# Shaping a nanobody against a DUF721 protein

The target is a DUF721 domain-containing protein from unclassified Candidatus Peregrinibacteria.

Target sequence: MTKAANRYGVGKEIQAVKICHDFSQMIPVLFYDKETPEKYIKPAYFKKDMLVIEVESPAWAQEIIMRKPQIIDEMNKKAGRQIIKSLRTQLR

Starting nanobody, numbered sequentially along the chain: EVQLVESGGGLVQPGRSLTLSCAASGFTISNAILGWYRQAPGKQRELVAAIYRSYPKYADSVKGRFTISRDNAKNSIYLQMNSLRPEDTALYYCAADDEDTDNLYWGQGTQVTVSS

Folding the sequences together gives this model.
């Protein structure tokens, strides 16, 4: 769509900070059944349509992987477009 | 009319500090994605720092030396640049991505020159 063209060019990188912010705000909702998930899960960066999530342990990485389609869907709904295409974890 | 007006650039010696300011008018910065870009001669414009709400992010080359901040009451954005190096020499642009208008706005730029 033409209205997103500027954001895929020079301005695309600036949008990464909002994506990381929105993911941070979503962590307590996504993991309502866990105690203080925001201590163990943090956004690392967003590049090339991939959100990279930093986790404290392989167990938390598995929790993210299990919810991968949900996370991508909810984040794209909040953004109002299909901006996230993949999601990966890395250990802190 | 939307305007972003940068100020605070100049000529400084290596190791010194500068604070850049960007006054926004025609829109409210509180919900915008805000940033500072720079462009050195012969190079592409690059994002130096960005902030959304209270969440900042920095280019690796400036991390630990530069700090982006915002003052919603003054509708202004700042870049504190410490420990300046010759490679920081560039034209620095304030930028705002206003999701309500789906537009990225730019300032005119302010020149920072770091030289002995």

Every structure and binding change here is a computational prediction, not a measurement.

## CDR2 and its neighbors along the target helix

The first mutant carries S54G in the nanobody's CDR2, where serine makes no consistent target contact. Predicted binding is essentially unchanged. Glycine makes no lasting contact either, which probably explains the indifference. The starting nanobody remains the parent sequence, the best design so far, on which each mutant is built.

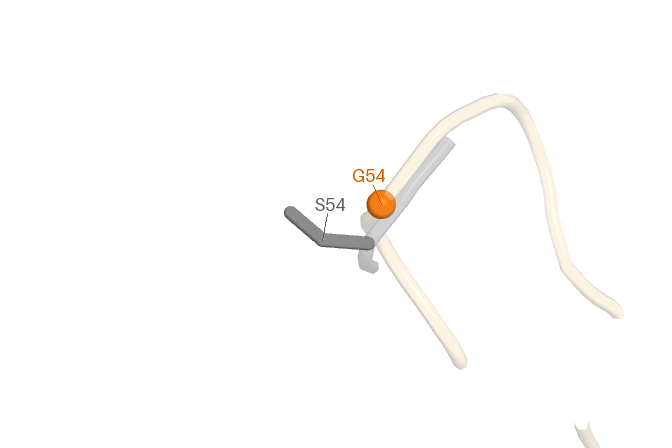
S54G, with no target residue near enough to draw; close-ups show old side chains in gray, new ones in orange and target residues in blue. Throughout, dashed lines are the polar contacts of just the one model drawn; the description keeps to bonds found in a majority of the models.

Next is I33W+D97Y. I33 in CDR1 rests against target I14, Q15 and K18, while D97 in CDR3 forms a salt bridge with target R7 and a hydrogen bond to Q15. The result is a large predicted loss. No reliable binding arrangement emerges, perhaps because the aromatic rings crowd the helix.

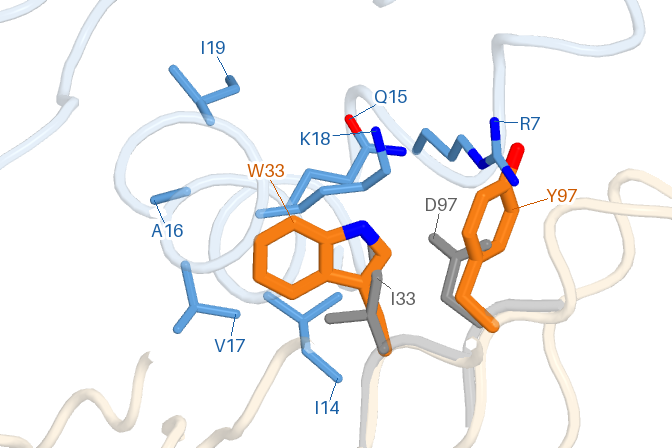
I33W+D97Y laid onto the parent's pose, near target R7, I14, Q15 and K18.

K57Y+D97E lengthens that aspartate and replaces CDR2's K57, which touches target V17 and hydrogen-bonds to the A44 backbone. Predicted binding is weaker. E97 keeps the aspartate's partners, while Y57 retains only V17. Elsewhere, binder W106 reaches target K3, but binder E99 loses its salt bridge to target K18. That loss may contribute, though neither mutation can be singled out.

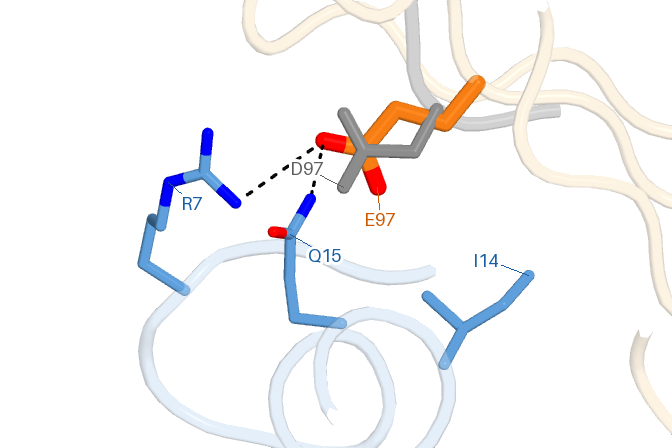
D97E beside target R7, I14 and Q15.

A50G+Y55S shrinks two CDR2 residues: A50 touches target V17, and Y55 covers V17, C20 and H21. The pair is predicted to strengthen binding and enters the parent sequence. G50 only grazes V17, and S55 hydrogen-bonds to H21. Binder I33 gains target V17, framework Y37 bonds to the target I14 backbone, and framework R45 meets target V10, although binder L47 leaves I14. Less bulk may let the nanobody settle differently against the helix.

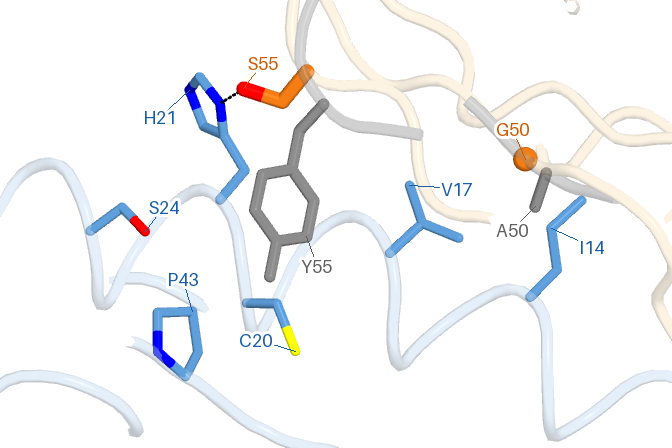
A50G+Y55S near target I14, V17, C20 and H21.

## CDR2 and CDR3 around target K18

In Y52F+E99W, the mutated residues share a partner. CDR2's Y52 lies across target V17, K18 and H21, and CDR3's E99 pairs with the charge of K18. The combination is predicted to destabilize the complex greatly. Without a dependable structure, contacts cannot say which mutation is responsible.

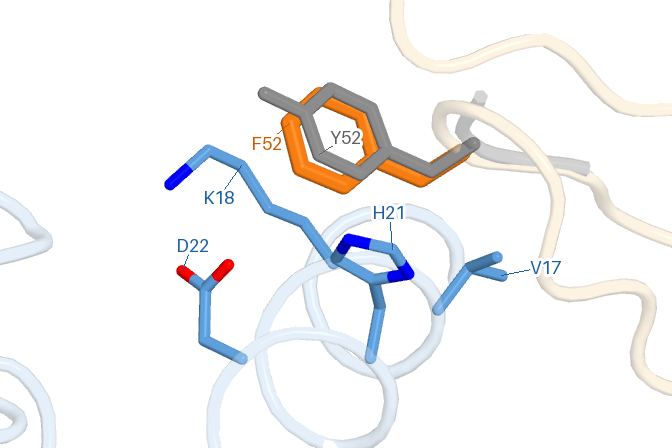
Y52F laid onto the parent's pose, beside target V17, K18, H21 and D22.

L34F+Y52M+D97Y spans all three loops. CDR1's L34 only brushes target I14, Y52 lies on the helix, and D97 engages target R7 and Q15. Predicted binding is far weaker, and the nanobody cannot be placed with confidence. Removing the polar groups at 52 and 97 is one possible cause, and added bulk is another.

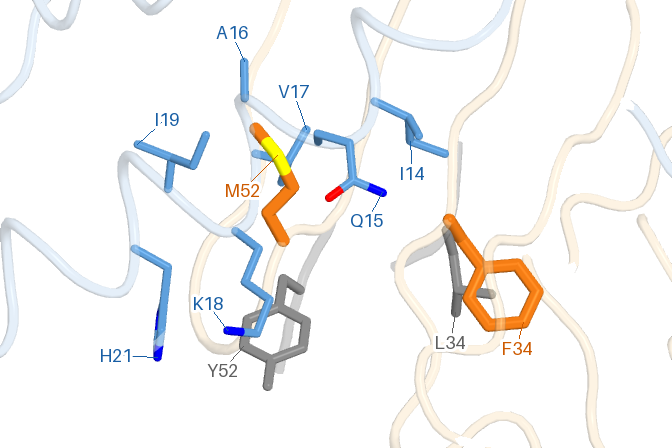
L34F+Y52M overlaid on the parent's pose, near target I14, V17, K18 and H21.

E99W alone replaces the glutamate that salt-bridges to target K18. It gives a predicted gain and joins the parent sequence. W99 contacts target Q15, K18, A79, R81 and I83, hydrogen-bonds to the A79 backbone, and bonds through its own backbone to R81. Binder D102 also gains a salt bridge with R81. The broad indole ring apparently repays the lost charge pair by linking the helix to a second target segment. This also implicates Y52F in the predicted loss of Y52F+E99W.

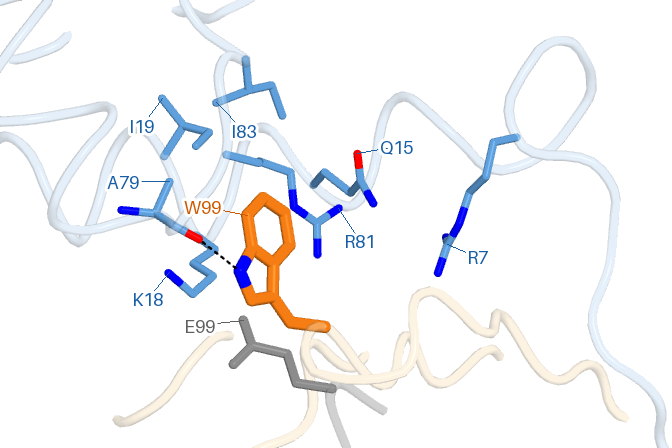
E99W among target Q15, K18, A79, R81 and I83.

## The helix face from target G11 to H21

Y52F+S55Y removes the hydroxyl from the ring lying on target V17, K18 and H21, and replaces the serine bonded to H21. A large predicted loss follows, with no trustworthy model of the complex. Y52F is again the likely cause.

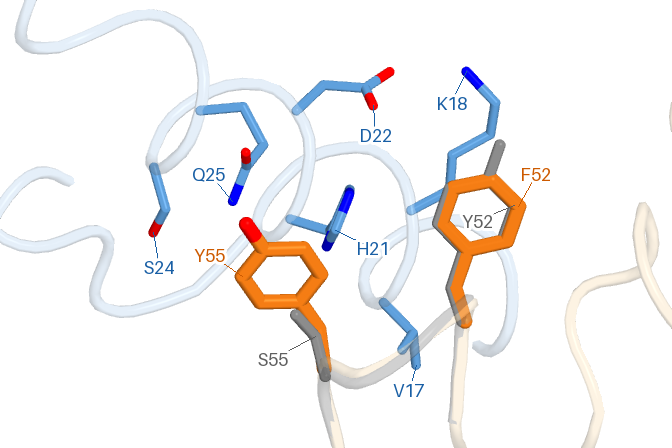
Y52F+S55Y laid onto the parent's pose, near target V17, K18, H21 and S24.

G50A+Y52F combines the same ring change with a restored methyl group where G50 skims target V17. This is predicted to weaken binding sharply, and no convincing arrangement appears. The Y52 hydroxyl seems important, although its modelled contacts include no hydrogen bond to the target that would explain why.

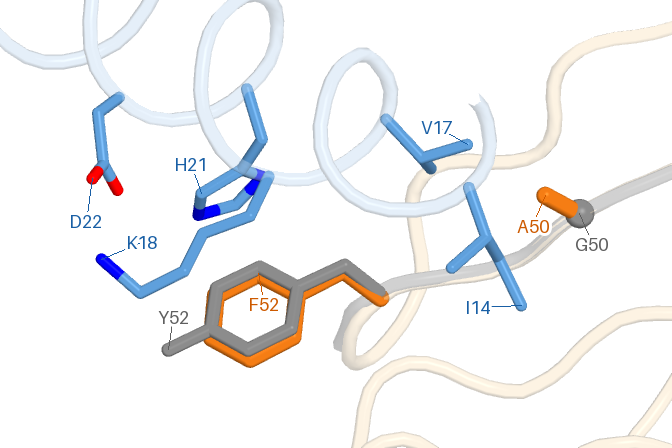
G50A+Y52F overlaid on the parent's pose, beside target I14, V17, K18 and H21.

Y52F+L104F instead pairs the ring change with a larger residue in CDR3, where L104 touches target G11. Predicted binding is much weaker, and the binding geometry is uncertain. Because Y52F could account for this, we learn little about F104.

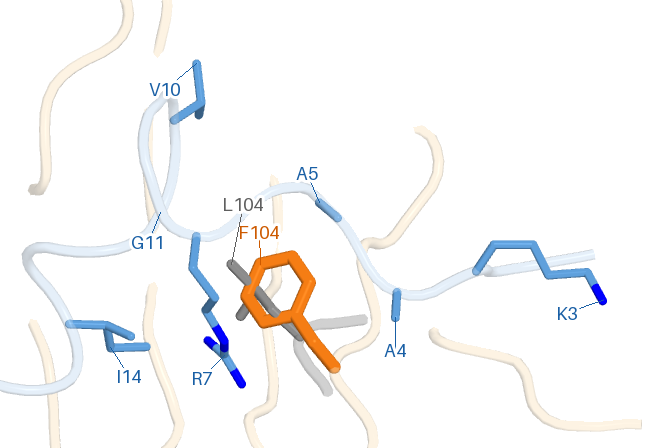
L104F laid onto the parent's pose, near target R7, V10, G11 and I14.

I33W+G50L+Y52T redistributes bulk. It enlarges I33, on target I14, Q15 and K18, and G50, beside V17, while removing the ring at 52. The predicted loss is large, and no clear interface forms. Crowding at 33 or 50 and the missing tyrosine are all plausible causes.

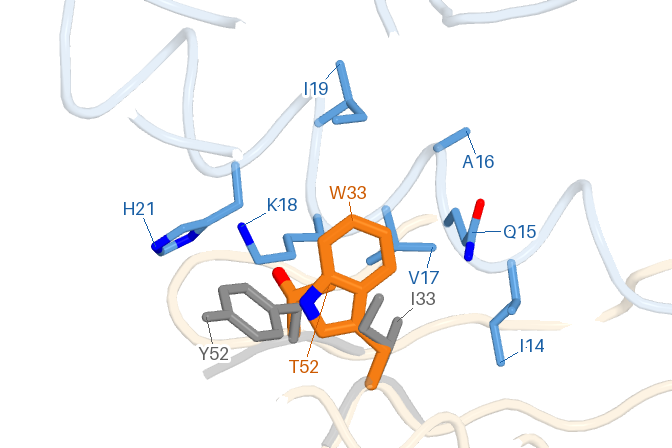
I33W+Y52T overlaid on the parent's pose, near target I14, Q15, V17, K18 and H21.

## The patch by target R81 and the interface edges

W99K puts lysine in place of the tryptophan spanning target Q15, K18, A79, R81 and I83. It is predicted to destabilize the complex severely. The nanobody has no reliable placement, plausibly because it both loses the ring and brings a positive charge near K18 and R81.

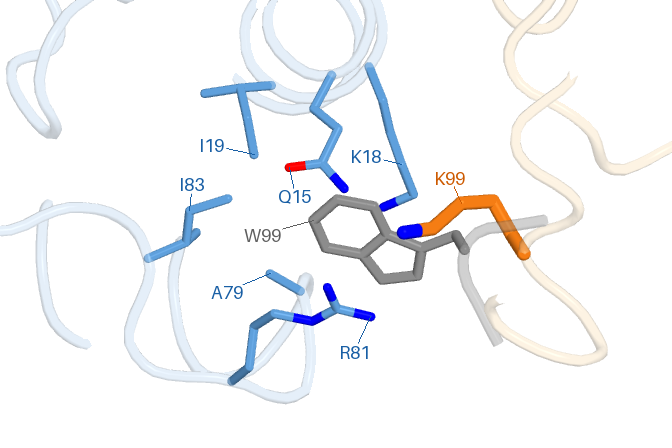
W99K laid onto the parent's pose, among target Q15, K18, A79, R81 and I83.

R53Y+W99E returns that tryptophan to glutamate and changes CDR2's R53, which touches target H21. Here predicted binding is weaker. Y53 still touches H21, and E99 recovers the K18 salt bridge but none of the tryptophan's wider reach. Binder D102 loses target R81, and binder Y52 loses target V17. Undoing E99W probably explains much of the decline.

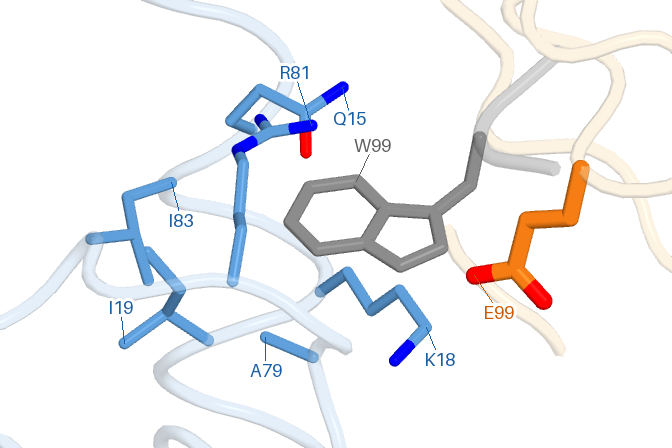
W99E near target Q15, K18, A79, R81 and I83.

S55Y+K57M+L104I changes the serine bonded to target H21, the lysine contacting target V17 and the A44 backbone, and the leucine on target G11. Together they are predicted to stabilize the complex, and all three pass into the parent sequence. Y55 lies against C20 and H21, M57 gives up the A44 bond but covers V17 and C20, and I104 reaches target N6 as well as G11. Better nonpolar coverage may be the reason, though no single mutation can be credited. Evidently serine is not required at 55.

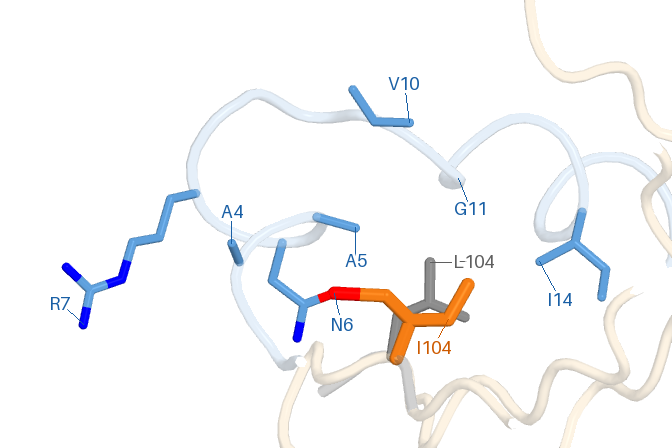
L104I beside target N6, R7, V10 and G11.

W99Q substitutes a neutral amide for the ring between the target helix and the R81 loop. The outcome is a large predicted loss. Q99 touches only target K18. Elsewhere, binder Y37 shifts from target G11 to V10, binder W106 gains V10, binder I33 gains target V17, and binder L47 loses target I14. Glutamine likely suffers from offering neither tryptophan's surface nor glutamate's charge.

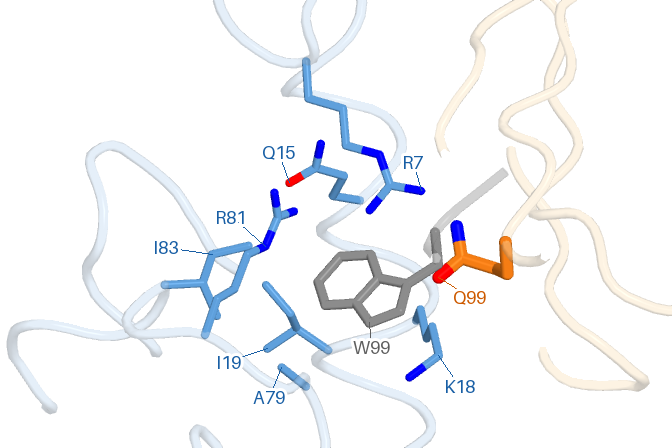
W99Q among target Q15, K18, A79, R81 and I83.

## CDR1 beside target I14

G35Y adds an aromatic side chain in CDR1, where glycine makes only glancing contact with target I14. The mutation is predicted to weaken binding greatly. No credible complex results, suggesting too little room for a ring so close to the helix.

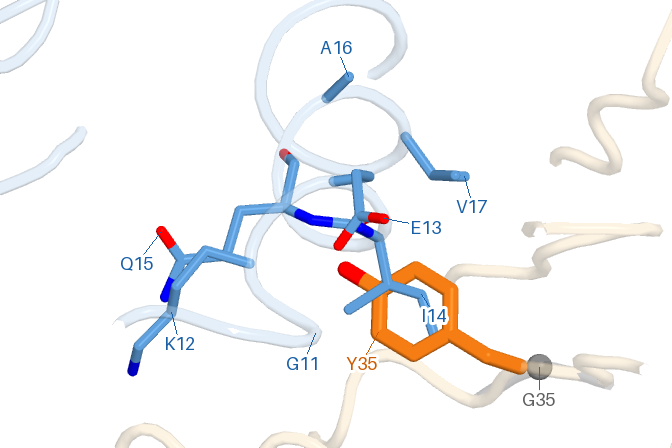
G35Y laid onto the parent's pose, near target G11, E13, I14 and V17.

## The whole interface

The best design carries A50G+K57M+E99W+L104I, with position 55 back at its original tyrosine. Its modelled interface is confident, and its predicted binding is far stronger than that of the starting nanobody.

Final sequence: EVQLVESGGGLVQPGRSLTLSCAASGFTISNAILGWYRQAPGKQRELVAGIYRSYPMYADSVKGRFTISRDNAKNSIYLQMNSLRPEDTALYYCAADDWDTDNIYWGQGTQVTVSS

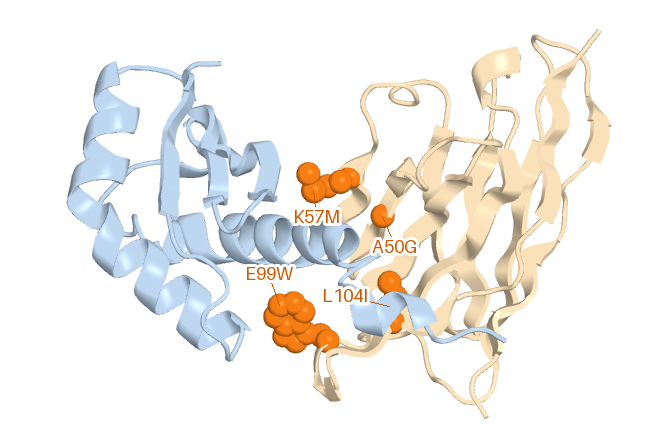
The final complex, with the target pale blue, the binder pale orange and side chains that differ from the start as orange spheres.

The predictions favor a binder that covers the target helix at I14, V17, K18, C20 and H21 with nonpolar and aromatic side chains, here I33, L47, Y52, Y55 and M57. Binder Y37, I104 and W106 gather around target G11, with Y37 hydrogen-bonding to the target backbone. Binder D97 and D102 supply polar partners for target Q15 and, through D102, R81.

The clearest predicted preferences are tyrosine at binder position 52, where even phenylalanine fares poorly, and tryptophan at 99, reaching from target Q15 and K18 to A79, R81 and I83. Support for G50, M57 and I104 comes only from combined mutations. The predictions argue against lysine or glutamine at 99 and a large ring at 35. Less certainly, because these mutations never appear alone, they also disfavor tryptophan at 33 and tyrosine at 97.